# Engineering an antibody Fv against an HTH iclR-type domain-containing protein

The target was an HTH iclR-type domain-containing protein from Streptosporangiaceae.

Target sequence: MSQMSHETFDLSPDQAAVFQAVSQLESSADGPGHLPQIAREAGVGPERARQVLDELTRELGLVIAMDDPRNPDEGPFYRVQSLR

Starting Fv, numbered sequentially along each chain: VH: QVQLVQSGGEVKKPGASVKVSCKASGYSFTKSAISWVRQAPGQGLEWMGWIFANSGKTNYEQKFQGRVTMTTDTSTGTAYMELRSLTSDDTAVYYCARMNFKLYRGVLQGIMDVWGQGTTVTVSS VL: DIQLTQSPDSLAVSLGERATINCKSSQSLLSSRYGKNYLAWYQQKPGQPPKLLIYWNTVRFSGVPDRFSGSGSGTDFTLTISSLQAEDVAVYYCQQSLINPFTFGGGTKVDIK

Backbone model:
């Protein structure tokens, strides 16, 4: 994880849209987004957004899924991976 | 070798529509977007919008919203841009460009790294 | 919309000398968190489509000679050609990708004196 901030990644259009949505929602007054909010912001269907979030978190390490016990029905919320 | 080859030039009357094609080869068409940029005679570059090749999701510049339709055919690796209700102000060379998304240290930038040869559209009464 | 203003509109530079092109943005293009600017430079030779030269203001695209460099930050940016060659005669455009619509500068024509 500590080396990801020093690499250049080529993202697909859906990966770029979902990454940008995670980043924008994280910086919003309402805080980080859950899958439905990310899908809407990215303009991508919920199932495709889930697949892309799995790619960004599990395969690429660019996004972190975090538990949200106050909103368990929404699933995790997502943030951009910290640099370092 | 990566290429974008556009359809030939067209002469149109005001009020008509034009549809320009852009055939991609030498790369995975669905892993990038196609951006459309035009250039009026003697003028600078004007971005019109982009389309994600896989999903067909579009993002149009506001001035073209309602007059432009961008589509793709993933089976042939071809992008299309249709501009309707043409006026003489639409006389320009129309370029397609492959847009890739580069991410470095959290910064995401779309770049237009491969360009088609351009399609001249002339709108005259 | 973000407006990009280029200066000069044209310049003539002797072969082998330095050419300097400026681009000013109506809004900051800087990601202060990551220290990168959402600015690219394109070269367009007569009768040809544009070609990407530089992105993130300072990163040369593949195959671009090292005589091309970008500098500046925030709202003020410079493209420098350290030793102008005959094949560098072109119009140069800056372009921002921070906010839709992506916008281009008006262009700077570079000629050999």
């Amino acid at each position: 994880m500590s080396q990801m901030s020093h690499e250049t990644f080529d993202l697909s259009p859906d990966q770029a849209a979902v990454f940008q949505a995670v980043s924008q929602l994280e910086s919003s007054a309402d805080g980080p987004g859950h899958l439905p909010q990310i899908a809407r912001e990215a303009g991508v269907g919920p199932e495709r957004a889930r697949q892309v979030l799995d790619e960004l978190t599990r395969e690429l390490g660019l996004v972190i899924a975090m538990d949200d016990p106050r909103n368990p029905d929404e699933g995790p919320f997502y943030r951009v991976q910290s640099l370092r | 070798q990566v290429q974008l080859v556009q359809s030939g030039g067209e002469v149109k009357k005001p009020g008509a529509s034009v549809k320009v094609s852009c055939k991609a080869s030498g790369y995975s068409f669905t892993k990038s977007a196609i951006s459309w940029v035009r250039q009026a005679p003697g003028q600078g570059l004007e971005w019109m919008g982009w389309i994600f090749a896989n999903s067909g999701k579009t993002n149009y510049e506001q001035k073209f919203q309602g007059r432009v339709t961008m589509t793709t055919d993933t089976s042939t690796g071809t992008a299309y841009m249709e501009l309707r209700s043409l006026t003489s102000d639409d006389t320009a060379v129309y370029y397609c460009a492959r847009m890739n998304f580069k991410l470095y240290r959290g910064v995401l930038q779309g770049i237009m790294d491969v360009w088609g040869q351009g399609t001249t559209v002339t709108v005259s009464s | 919309d973000i407006q990009l203003t280029q200066s000069p509109d044209s310049l003539a530079v002797s072969l082998g000398e330095r050419a300097t092109i400026n681009c000013k943005s109506s809004q900051s293009l800087l990601s202060s968190r990551y220290g990168k600017n959402y600015l690219a430079w394109y070269q367009q030779k007569p009768g040809q489509p544009p070609k990407l030269l530089i992105y993130w203001n300072t990163v040369r695209f593949s195959g671009v000679p090292d005589r091309f460099s970008g500098s500046g930050s925030g709202t003020d940016f410079t493209l420098t050609i350290s030793s102008l060659q005959a094949e560098d005669v072109a119009v140069y455009y800056c372009q921002q990708s921070l906010i839709n619509p992506f916008t281009f500068g008006g262009g700077t024509k570079v000629d050999i004196k």

All structures and the effects of all substitutions were predicted by computation, not measured.

## CDR-H3 and the neighbouring VH loops

The first candidate was VH S32V + L108K. Ser32 had grazed target Pro13, and Leu108 had rested against target Ala16. In the prediction, this variant behaved as a severely compromised binder, and the starting design remained the parent sequence. No reliable binding arrangement emerged. A charge at a nonpolar contact may have been costly, but neither substitution was tried alone.

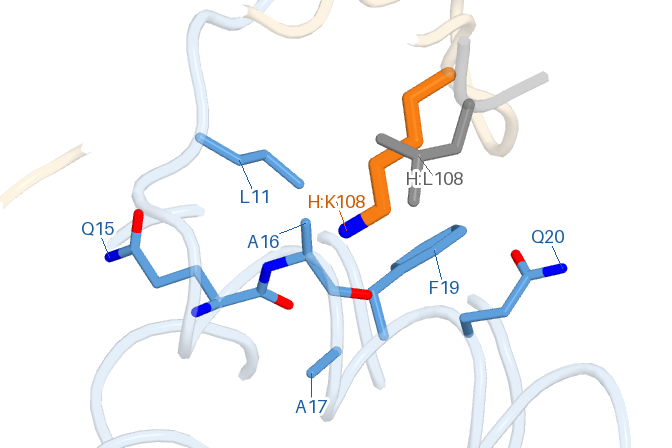
VH L108K, laid onto the earlier design's pose near target Leu11, Ala16 and Phe19, with the old side chain gray, the new one orange and target residues blue. The close-ups each come from a single predicted structure, whose polar contacts are dashed; only those that persist from model to model count as bonds in the text.

VH F52I + R105L replaced a ring lying against target Pro13 and Ala17 and an arginine that just reached target Leu83. The candidate was predicted to bind about as tightly as the parent sequence and was not kept. Ile52 touched only Pro13, and VH Asn54 lost its hydrogen bond to target Asp14, while Leu105 settled against Leu83. Losses and gains may have cancelled.

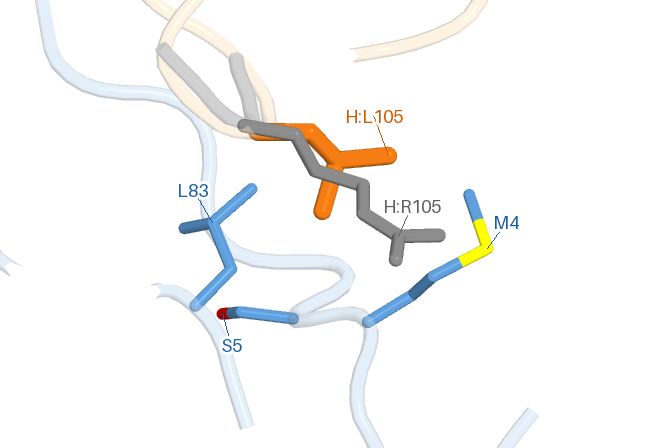
VH R105L beside target Met4, Ser5 and Leu83.

In VH N100K + G106L, the original asparagine had lacked a steady contact, and the glycine had only brushed target Phe19 and Leu83. If tested, this candidate would be expected to come out ahead, and it became the parent sequence. Lys100 formed a salt bridge with target Asp10, and Leu106 lay against target Met4, Phe19, Val80 and Leu83. Pairing opposite charges and covering a hydrophobic patch could each have helped.

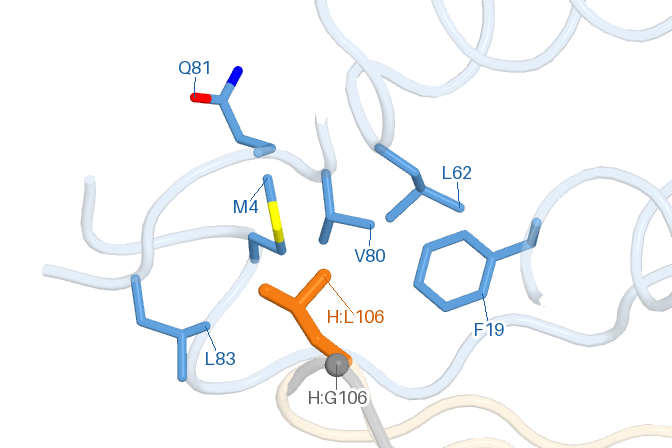
VH G106L among target Met4, Phe19, Val80 and Leu83.

VH L103F altered a residue whose backbone hydrogen-bonded to that of target Phe9 and whose side chain sat among target Phe9, Leu11, Phe19 and Leu62. Predicted binding deteriorated sharply, so Leu103 stayed. The complex could not be modelled with confidence. This hydrophobic site probably suited a branched leucine better than a larger, flat ring.

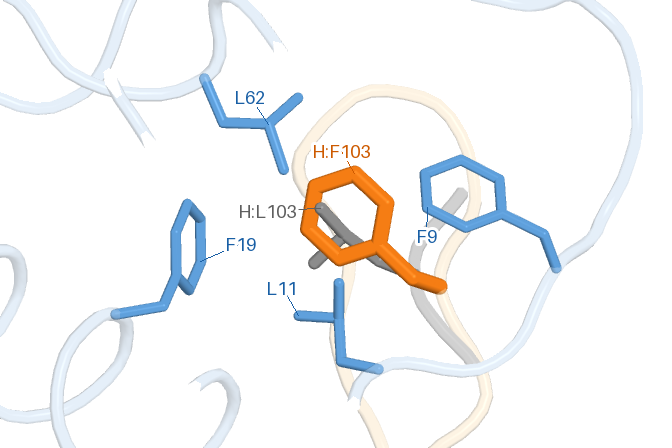
VH L103F with target Phe9, Leu11, Phe19 and Leu62.

Next came VH F101L + Y104Q. Phe101 had shared a backbone hydrogen bond with target Leu11 and contacted Leu11, Pro13 and Ala16, while Tyr104 had leaned on target His6. Against the parent sequence, the variant lost heavily on predicted affinity and was dropped. It had no dependable placement on the target. Loss of aromatic surface was a plausible cause, though it could not be assigned to either position.

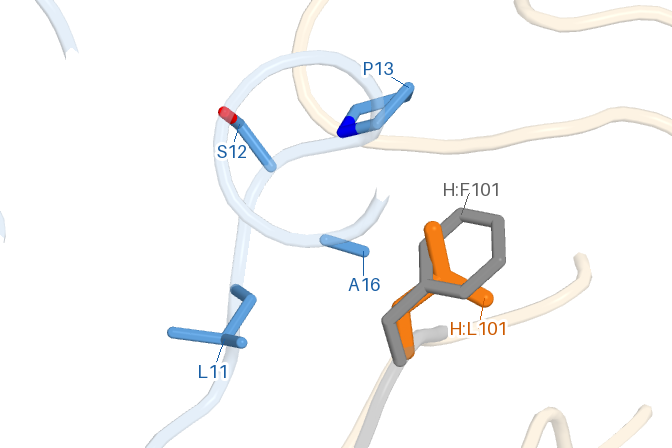
VH F101L near target Leu11, Pro13 and Ala16.

VH K100R + Y104R exchanged the lysine paired with target Asp10 and the tyrosine against target His6. This mutant looked like an improvement in the model and became the parent sequence. Arg100 kept the salt bridge, whereas Arg104 only skimmed target His6, Glu7 and Thr8. These contacts did not explain the gain, although added positive charge may have suited this acidic stretch. Position 104 evidently did not require a ring.

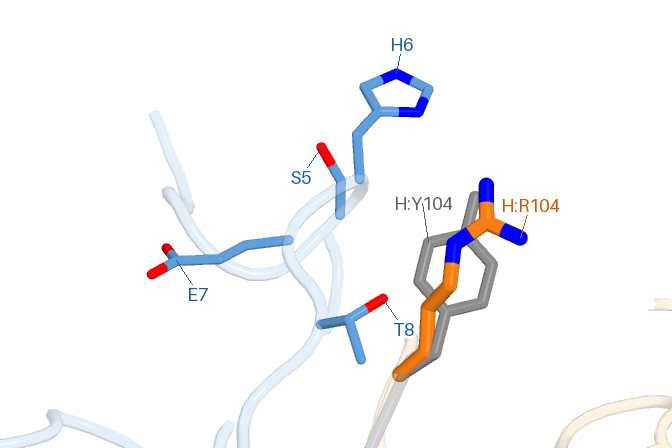
VH Y104R alongside target His6, Glu7 and Thr8.

## The VL loops and the rim of the interface

VH R105L + VL R33E involved both chains. VH Arg105 had touched target Ser5 and Leu83 and hydrogen-bonded to the Ser5 backbone, while VL Arg33 had formed a salt bridge with target Glu26. As modelled, the variant behaved much like the parent sequence, which was retained. Leu105 kept both neighbours and bonded to Ser5 through its own backbone, but Glu33 found no steady partner. The salt bridge was apparently dispensable, or offset by new contacts such as VL Tyr34 against target Leu83.

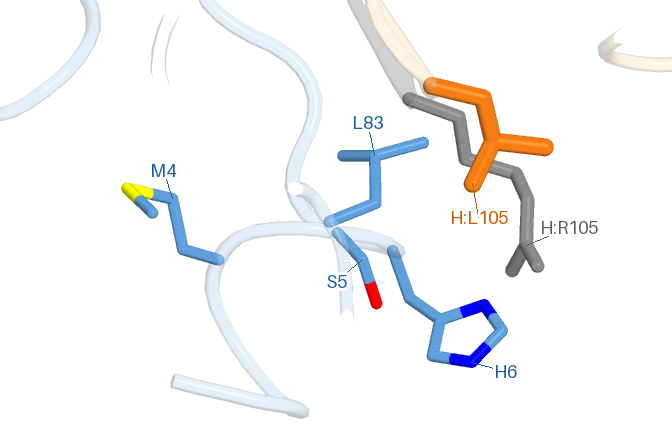
VH R105L with target Met4, Ser5, His6 and Leu83.

VL K36L changed a residue with no lasting target contact. The resulting Fv was predicted to be a tighter binder than the parent sequence and replaced it. Leu36 made no lasting contact either, but VH Asn54 gained a hydrogen bond to target Asp14, and VL Tyr34 met target Leu83. The benefit was presumably indirect, perhaps arising from the positioning of CDR-L1.

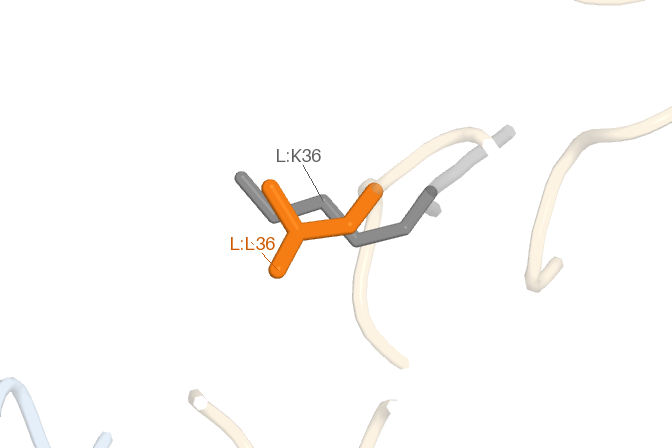
VL K36L, with no target residue close enough to be drawn.

In VH R105L + VL L98A, the arginine had rested on target Ser5, and the leucine had lacked a steady target partner. The candidate was expected to come out level with the parent sequence and was set aside. Leu105 added target Leu83 to the Ser5 contact, Ala98 stayed unengaged, and VL Arg33 reached target Ser23 and Val80. The extra peripheral contacts seemed to bring little net benefit.

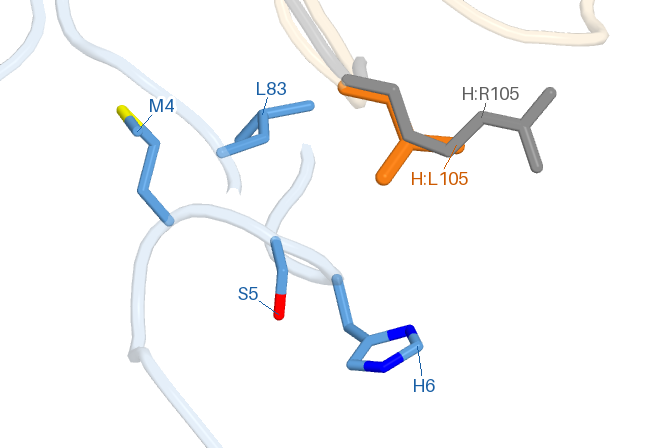
VH R105L near target Ser5 and Leu83.

VH K31S + VL V59T replaced a lysine grazing target Ser12 and Pro13 and a valine without a stable contact. Computed binding remained comparable, and neither substitution was kept. The new residues repeated that contact pattern, suggesting that little depended on either side chain.

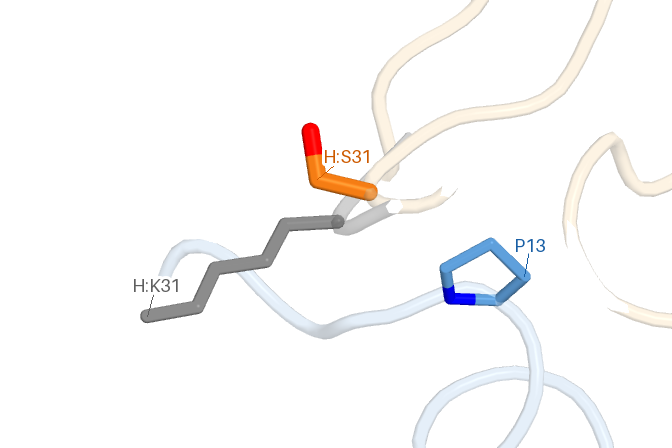
VH K31S beside target Pro13.

VL F61H changed a CDR-L2 residue that had no consistent hold on the target. The variant roughly tied with the parent sequence on predicted affinity and was not adopted. His61 was equally unengaged, which probably made the more polar ring tolerable.

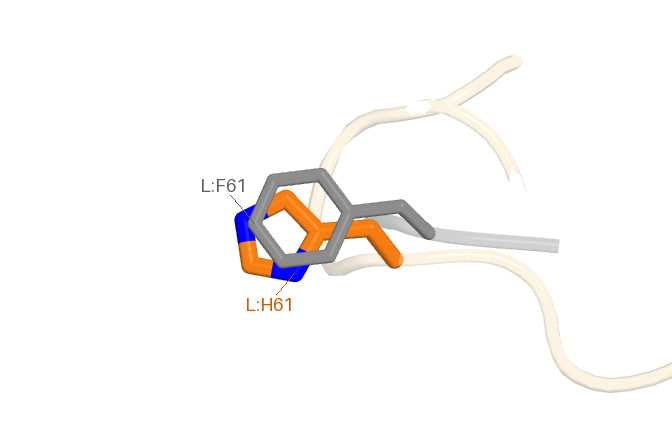
VL F61H, with no target residue near enough to show.

## CDR-H3, CDR-L2 and CDR-H2

VH F101M + L103F altered the residues that paired with the target backbone at Leu11 and Phe9. Phe101 had also covered target Pro13 and Ala16, and Leu103 had occupied the hydrophobic site around target Phe19. The mutant looked like a large step backward in the prediction and was discarded. No trustworthy complex emerged. Because L103F alone had been similarly damaging, the effect of Met101 could not be judged.

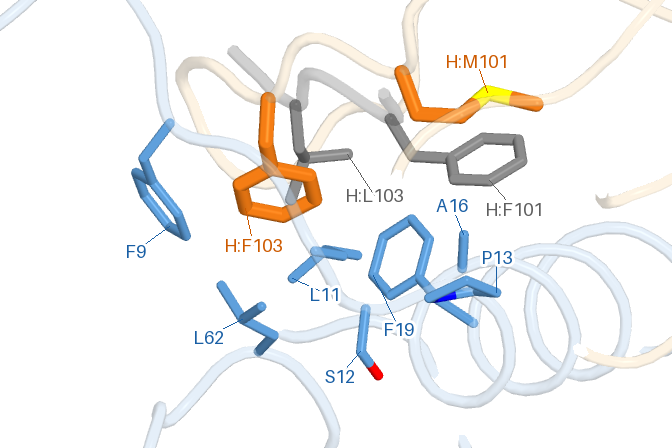
VH F101M + L103F among target Phe9, Leu11, Pro13, Ala16, Phe19 and Leu62.

VL V59T was then tried alone, replacing a valine that had made no steady target contact. The variant behaved in the model as a near equivalent of the parent sequence, which stayed in place. Thr59 also found no partner, so a similarly sized polar side chain probably left the interface undisturbed.

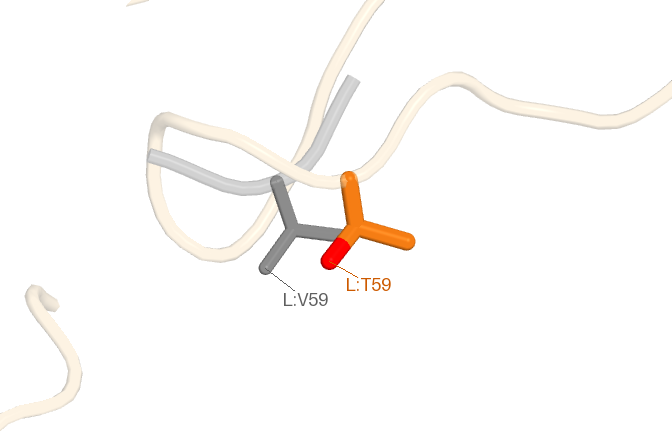
VL V59T, with no target residue within drawing range.

VH F101I + L103F again replaced the ring over target Pro13 and Ala16 and the leucine beside target Phe19. The candidate was predicted to be a far looser binder than the parent sequence and was rejected. Its position on the target was uncertain. Isoleucine might have fitted poorly at 101, but Phe103 could have accounted for the loss.

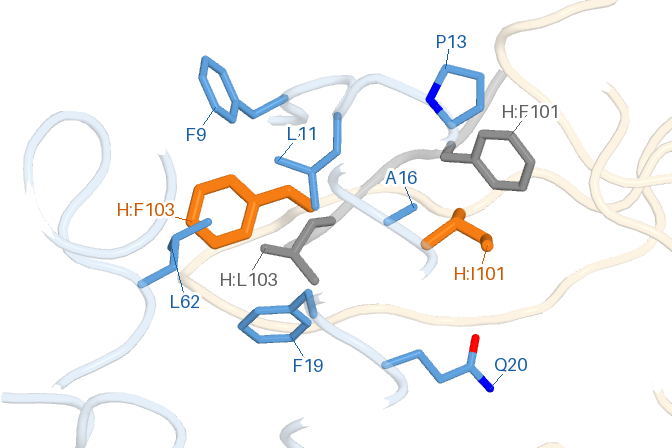
VH F101I + L103F near target Phe9, Leu11, Pro13, Ala16 and Phe19.

Before VH F52Q + R105G, Phe52 had contacted target Pro13 and Ala17, and Arg105 had contacted target Ser5. If tested, this candidate would be expected to fall behind the parent sequence, and it was not carried forward. Gln52 kept only Pro13, Gly105 made merely glancing contacts, and VH Leu103 lost its packing against target Phe9. Reduced packing or a more flexible loop may have been responsible.

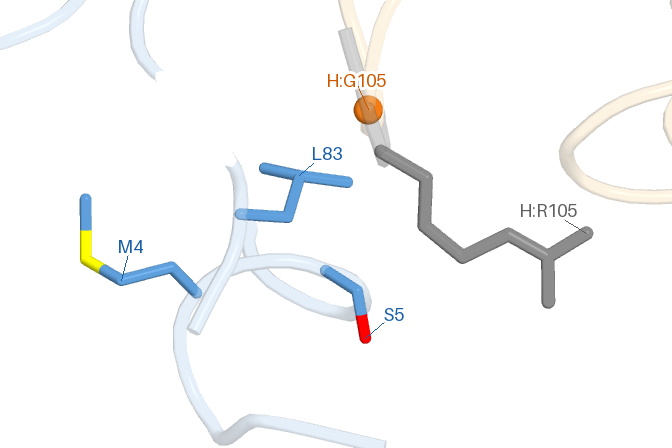
VH R105G beside target Met4, Ser5 and Leu83.

VH F52R + L103F replaced the same ring together with the leucine among target Phe9, Leu11, Phe19 and Leu62. Modelled binding deteriorated, and the parent sequence stood. Here Phe103 preserved the leucine's contacts. Arg52 lost Ala17 but kept Pro13, formed a salt bridge with target Asp14 and hydrogen-bonded to the backbone of target Ala42, while VH Lys102 lost its packing against target Asp10. A ring could therefore enter the site at 103, probably at a cost. Arg52 may have softened that cost, although L103F alone had been tried in an earlier parent sequence.

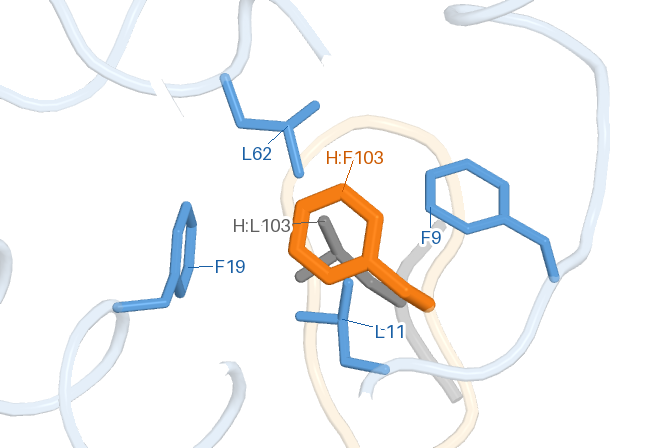
VH L103F among target Phe9, Leu11, Phe19 and Leu62.

## The interface as a whole

The best design carried VH N100R + Y104R + G106L and VL K36L. It was predicted to bind far better than the starting Fv, with moderate confidence in the modelled interface.

Final sequence: VH: QVQLVQSGGEVKKPGASVKVSCKASGYSFTKSAISWVRQAPGQGLEWMGWIFANSGKTNYEQKFQGRVTMTTDTSTGTAYMELRSLTSDDTAVYYCARMRFKLRRLVLQGIMDVWGQGTTVTVSS VL: DIQLTQSPDSLAVSLGERATINCKSSQSLLSSRYGLNYLAWYQQKPGQPPKLLIYWNTVRFSGVPDRFSGSGSGTDFTLTISSLQAEDVAVYYCQQSLINPFTFGGGTKVDIK

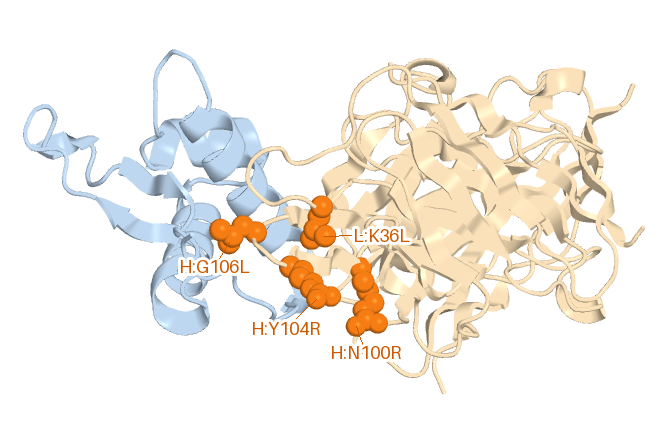
The final complex, with the target pale blue, the binder pale orange and the side chains that differ from the start as orange spheres.

The predictions favored a CDR-H3 whose VH Phe101 and Leu103 paired with the target backbone at Leu11 and Phe9. They also favored positive side chains at VH 100 and 102 beside target Asp10, and leucines at VH 103, 106 and 108 over the hydrophobic surface around target Phe19. In CDR-H2, Phe52 supplied nonpolar contact with target Pro13 and Ala17, and Asn54 a hydrogen bond to target Asp14. Arginine was accepted at VH 104, and either arginine or leucine at VH 105. Leucine at VL 36 was the only gain isolated by a single substitution.

The clearest change to avoid was phenylalanine at VH 103. The predictions also disfavored candidates that replaced VH Phe101, combined VH Val32 with Lys108, or combined VH Gln52 with Gly105, although those warnings rested on paired substitutions.